Side-chain changes in an antibody Fv designed against a Psychrobacter phage tail protein

The target was a phage tail protein from Psychrobacter, possibly just one domain of it. The site was a stretch of helices and adjoining loops, with many acidic side chains interspersed among hydrophobic ones.

Target sequence: MALTKKNTKNAVLGKTQLLSAIASSAMLAPSRLPIKELDADVFVKRMTLGERDEYFEAMKEVKGKGNVEAFIIALVDENNEPLFTLDDIDIVKTIPPVLTDAVILEFNVINRFVIKKPEKKDDTDQPQEDEDLKNS

Starting Fv: VH: QVQLVQSGAEVKKPGSSVKVSCKASGGTFSGLPVSWVRQAPGQGLEWMGGIRPTSGTTNYAQKFQGRVTITADESTSTAYMELSSLRSEDTAVYYCARAHILSSYVLAIWGQGTMVTVSS VL: DIQMTQSPSTLSASVGDRVTITCRASRDISNLLAWYQQKPGKAPKLLIYLADILKSGVPSRFSGSGSGTEFTLTISSLQPDDFATYYCQQANPRYPITFGGGTKVEIK

Binder residues are marked HC (heavy chain) or LC (light chain), and unmarked residues belong to the target. Numbering is sequential along each chain and follows no antibody scheme. Every structure and every change in binding came from computer prediction, with nothing measured at the bench. Each variant was built from, and compared with, the best design so far, called the parent.

1. HC S104N + LC L32K was predicted to stabilize the complex. In CDR-L1, LC L32 had lacked a steady contact, whereas the lysine packed on D87, plausibly a good match of charges. HC position 104, in CDR-H3, merely exchanged a faint contact with L86 for one with T85. The pose also shifted, with HC L102 gaining I73 and losing V62, so neither substitution could take sole credit. This variant became the parent.

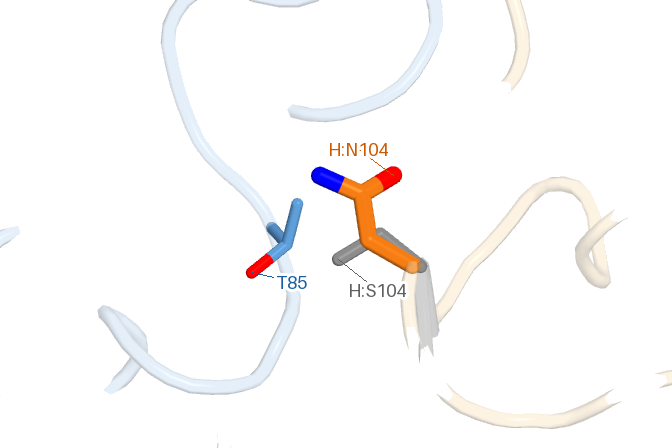
HC S104N near T85, with the old binder laid onto the new pose, the old side chain gray, the new one orange and target residues blue. Each close-up shows one of several predicted models, with close polar atoms joined by dashes; the text follows the consensus of the predictions, so the two can differ.

2. For LC K32S + LC P93T, the predicted effect was negative. The threonine in CDR-L3 still packed on D87, as the proline had, but the short serine lost the lysine's contact with that residue. This suggested that LC K32 was useful, although the shifted pose also cost hydrogen bonds to E61 and E81.

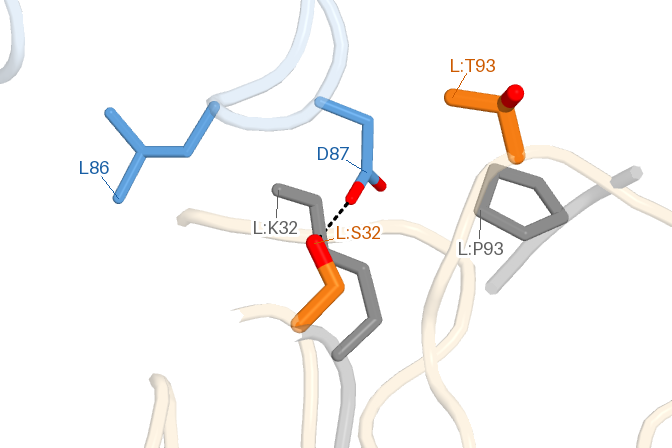
LC K32S and LC P93T beside L86 and D87.

3. HC I101P + HC L102V, at the tip of CDR-H3, was predicted to destabilize the complex greatly. Proline kept the isoleucine's packing on E54 but lost I73. Valine kept A58 and E69 but gave up I73, L86 and a main-chain hydrogen bond with L86. The smaller side chains probably filled this partly hydrophobic surface less well, and proline may also have constrained the loop.

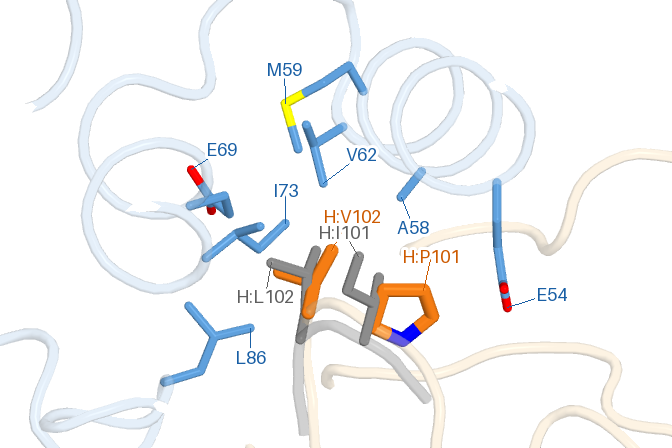
HC I101P and HC L102V among E54, A58, E69, I73 and L86.

4. The predicted effect of HC R98Q + LC Y49G was strongly negative. In the parent, HC R98 of CDR-H3 formed a salt bridge with E54, while the framework residue LC Y49 packed on E61 and hydrogen-bonded to it. The variant could not be docked with confidence, so its contacts were unknown. Removing a charge and an entire aromatic side chain may have cost two anchors at once.

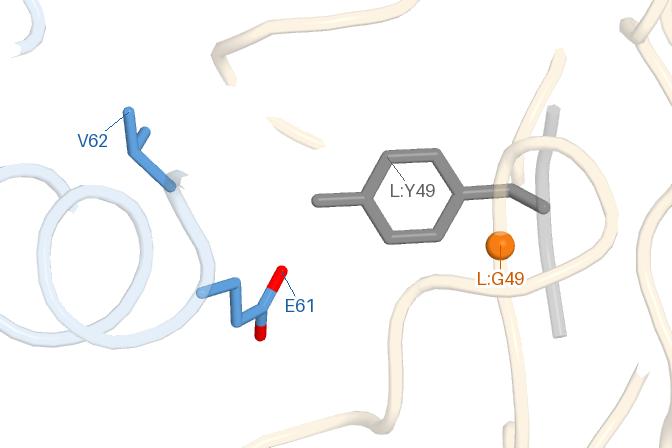
LC Y49G with E61 and V62.

5. HC L32I + HC I101Y was predicted to destabilize the complex. The tyrosine retained E54 and I73 and added M47 and Y55, while the CDR-H1 substitution removed only a marginal contact with P82. Broader packing thus brought no net benefit. The ring may have been accommodated at a cost, since the pose moved and HC S55 lost a hydrogen bond to E81.

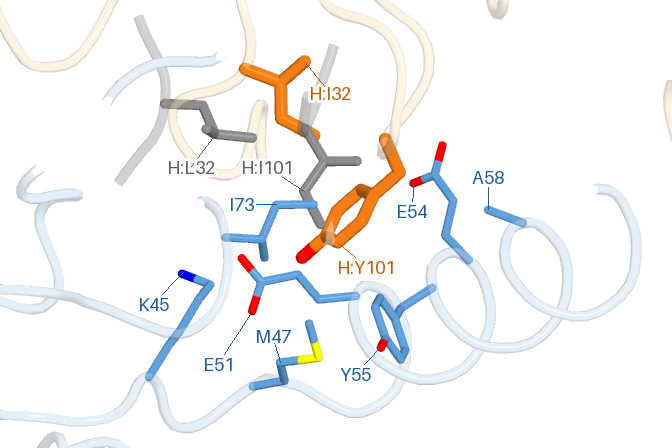
HC L32I and HC I101Y, shown with M47, E54, Y55 and I73.

6. HC Y105R + LC K55R left predicted stability essentially unchanged. In CDR-L2, arginine preserved the lysine's salt bridge with E61, though not its packing. In CDR-H3, HC R105 only brushed D87, where the tyrosine had made no steady contact. One cation had replaced another and little was added, consistent with the neutral result. The parent was retained.

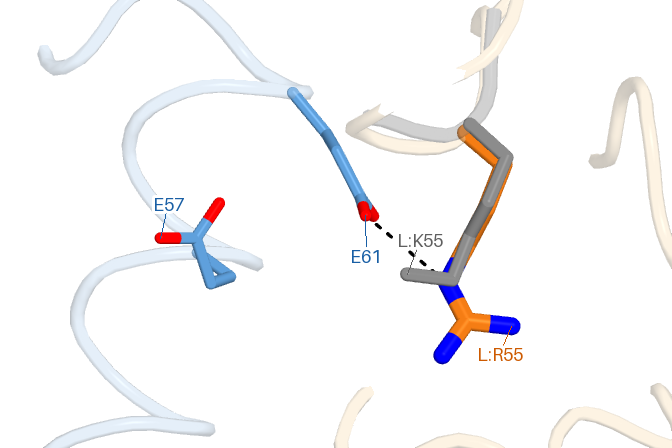
LC K55R beside E57 and E61.

7. HC N104Y + LC Y49L had a large negative predicted effect. The new HC tyrosine packed on L86, more than the asparagine had managed with T85. The LC leucine, however, scarcely reached E61 and had no hydroxyl to donate a hydrogen bond. A second poor result without LC Y49 pointed to its importance, although bulk at HC position 104 could also have contributed.

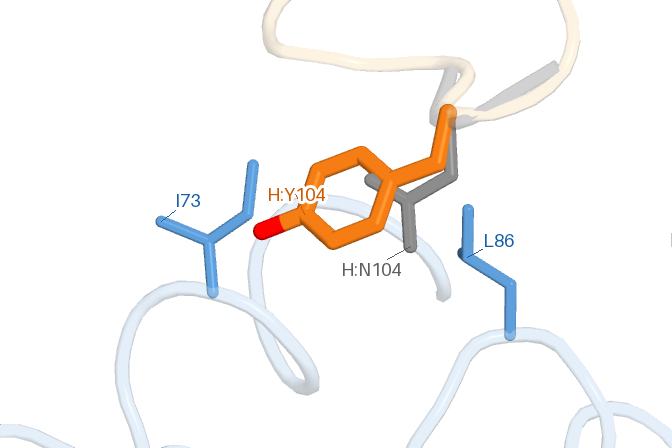
HC N104Y near I73 and L86, with the old binder laid onto the new pose.

8. HC N104D + LC S56P was predicted to destabilize the complex severely. No reliable pose emerged, leaving only the parent's contacts to reason from. LC S56, in CDR-L2, had packed on E61 and hydrogen-bonded to it through both side chain and backbone, and proline has neither a hydroxyl nor a backbone NH. The aspartate, meanwhile, may have been repelled by the acidic surface.

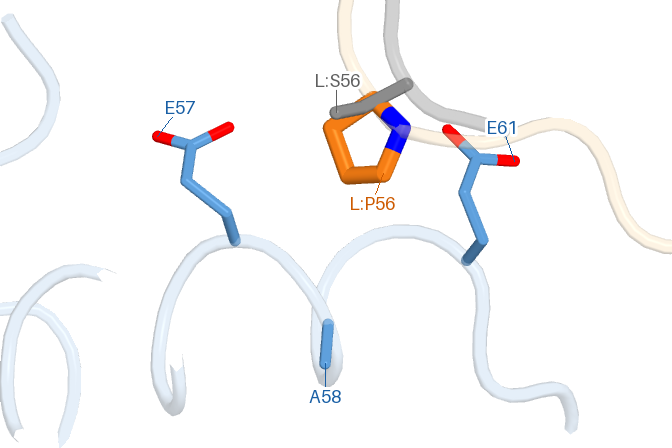
LC S56P with E57, A58 and E61.

9. With HC S55Y + LC S56N, the predicted effect was neutral. LC N56 kept the packing and backbone hydrogen bond to E61, and its side chain bonded to E57 instead. In CDR-H2, the tyrosine traded the serine's hydrogen bonds to E81 for packing there and new bonds to D77 and N79. These exchanges apparently balanced, and the parent stayed.

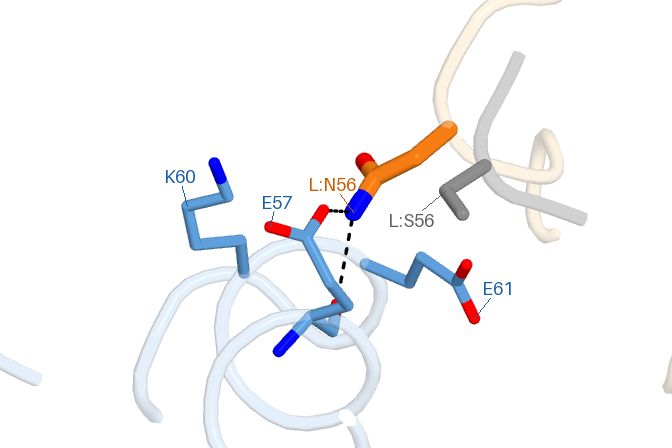
LC S56N beside E57, K60 and E61.

10. HC T28S + LC L50I made no appreciable difference to predicted stability. Both substitutions were conservative. The CDR-H1 serine grazed E51 just as the threonine had, and the CDR-L2 isoleucine took over the leucine's packing on L86. Neither was carried forward.

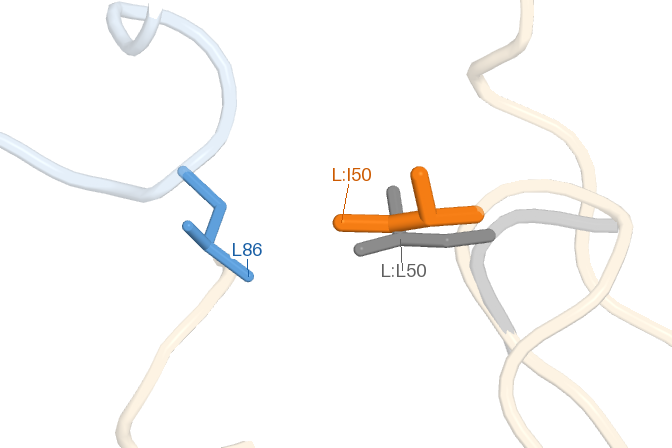
LC L50I next to L86.

11. The predicted effect of HC T54V + LC L50I was again negligible. Valine, shaped like threonine but lacking its hydroxyl, replaced hydrogen bonds to E81 and the N79 backbone with packing on N79. LC I50 still lay against L86. These CDR-H2 hydrogen bonds therefore seemed dispensable.

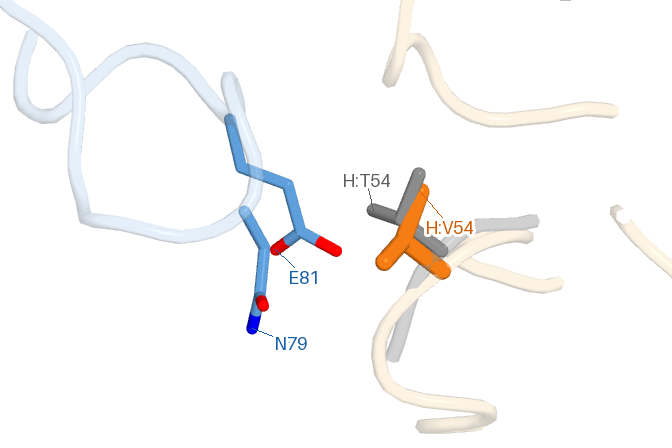
HC T54V with N79 and E81.

12. HC I101F + LC P93A was predicted to destabilize the complex. The phenylalanine added K45, E51 and Y55 to the isoleucine's contacts, but the pose shifted and neighboring HC L102 lost A58. The alanine kept little of the proline's packing on D87. As in variant 5, an aromatic ring at HC position 101 touched more of the target without an overall gain, though the second substitution again clouded the cause.

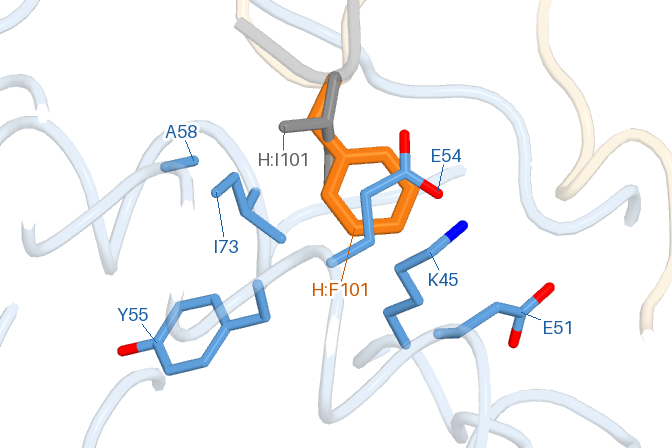
HC I101F among K45, E51, E54, Y55 and I73.

13. For LC K55R + LC R94S, the predicted effect was positive. Local contacts did not explain it: LC R55 packed on E61 and formed a salt bridge, just like the lysine, and CDR-L3 position 94 had no steady contact in either parent or variant. The pose shifted, however. The HC G27 backbone gained hydrogen bonds to T48 and E51, HC L102 regained V62, and CDR-H2 lost its bonds to E81. Because LC K55R had been part of neutral variant 6, the gain may have needed LC R94S, alone or in combination. This variant became the parent.

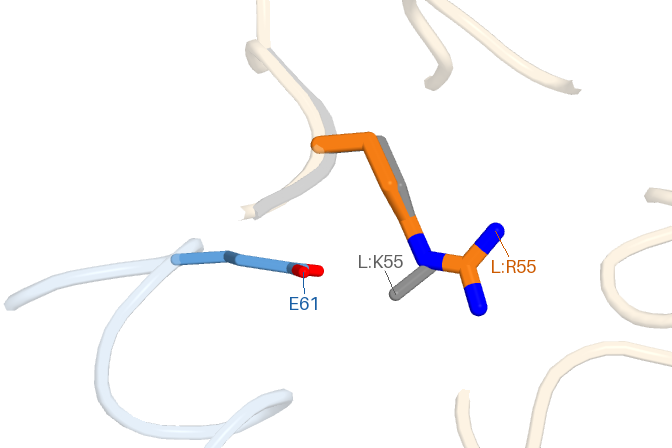
LC K55R at E61, with the old binder laid onto the new pose.

14. HC L102Q + LC S56A was predicted to destabilize the complex substantially. The leucine had packed on A58, M59, V62 and E69. Glutamine left the first three, all hydrophobic, and lay against E69, I73 and L86, hydrogen-bonding to the E69 and L86 backbones. LC A56 kept its backbone bond to E61 but lost the hydroxyl's bonds to E57 and E61. Both changes plausibly contributed, as did the loss of the HC G27 hydrogen bonds in the altered pose.

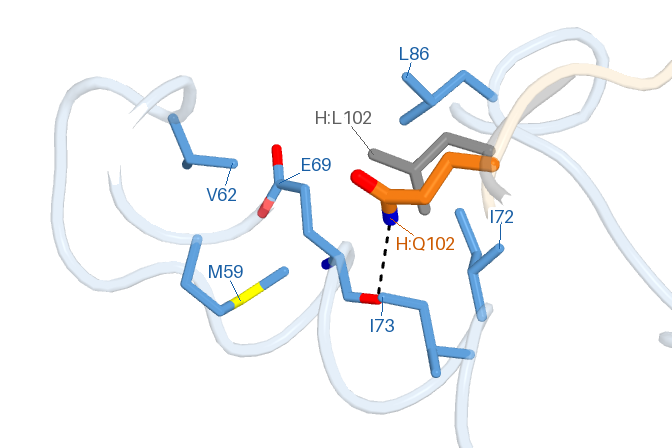
HC L102Q among M59, V62, E69, I73 and L86, with the old binder laid onto the new pose.

15. A large negative effect was predicted for HC L102E + LC I53L. Glutamate abandoned A58, M59 and V62 much as glutamine had, and it placed a negative charge against E69. In CDR-L2, the leucine packed on K63, whereas the isoleucine had packed on E61. Together with variants 3 and 14, this suggested that HC position 102 needed both the reach and the nonpolar character of leucine.

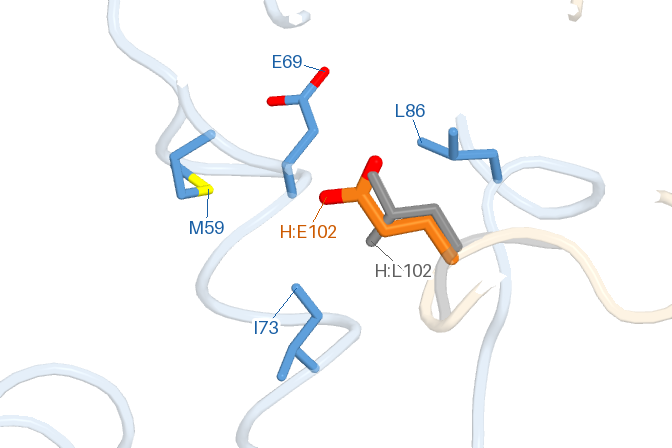
HC L102E among M59, E69, I73 and L86, with the old binder laid onto the new pose.

16. HC R52F + HC Y105R was predicted to leave stability about where it was. In CDR-H2, HC R52 had packed on T85 and formed a salt bridge with D87, which the phenylalanine hardly touched. HC R105, however, replaced the tyrosine's hydrogen bond to D87 with a salt bridge. One arginine may simply have compensated for the other, and the parent was kept.

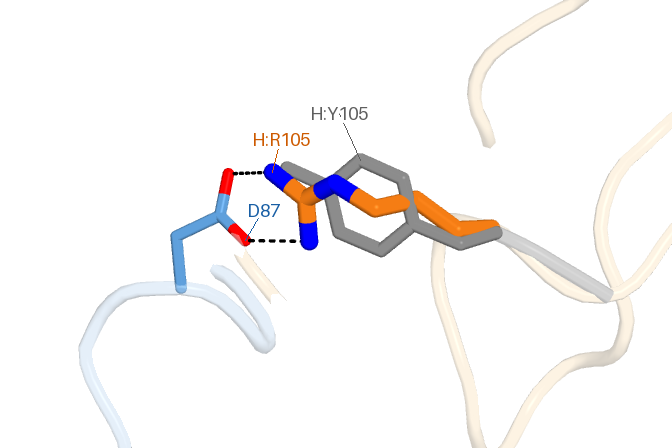
HC Y105R beside D87.

The best design overall was variant 13, carrying HC S104N + LC L32K + LC K55R + LC R94S. It was predicted to form a far more stable complex than the starting Fv, with moderate confidence in the modelled interface.

Final Fv: VH: QVQLVQSGAEVKKPGSSVKVSCKASGGTFSGLPVSWVRQAPGQGLEWMGGIRPTSGTTNYAQKFQGRVTITADESTSTAYMELSSLRSEDTAVYYCARAHILSNYVLAIWGQGTMVTVSS VL: DIQMTQSPSTLSASVGDRVTITCRASRDISNKLAWYQQKPGKAPKLLIYLADILRSGVPSRFSGSGSGTEFTLTISSLQPDDFATYYCQQANPSYPITFGGGTKVEIK

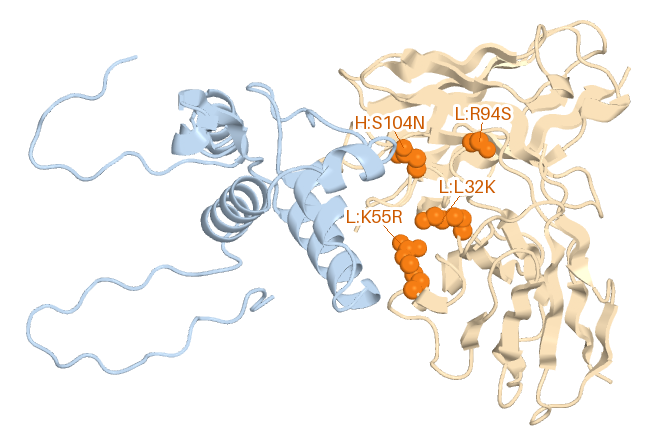
The whole final complex, with the target pale blue, the binder pale orange and side chains that differ from the start as orange spheres.

Because substitutions always came in pairs, the preferences of single positions remain inferences. The predictions favored an aliphatic CDR-H3 tip, with HC I101 on E54, Y55 and A58, and HC L102 on A58, M59, V62 and E69. Around it, they favored cations and hydrogen-bond donors facing the target's carboxylates. E54 paired with HC R98. E61 was met by LC Y49, a basic residue at LC position 55, and serine or asparagine at LC position 56. D87 took an arginine from HC position 52 or 105, with a further hydrogen bond from HC N104. CDR-H1 completed the interface through the HC G27 backbone and the packing of HC F29, while hydrogen bonds to E81 appeared optional.

The predictions argued against proline or aromatic rings at HC position 101, shorter or polar side chains at HC position 102, and tyrosine or aspartate at HC position 104. They also disfavored removing HC R98, LC Y49 or the hydrogen-bonding side chain at LC position 56, and bringing new negative charge to this acidic site.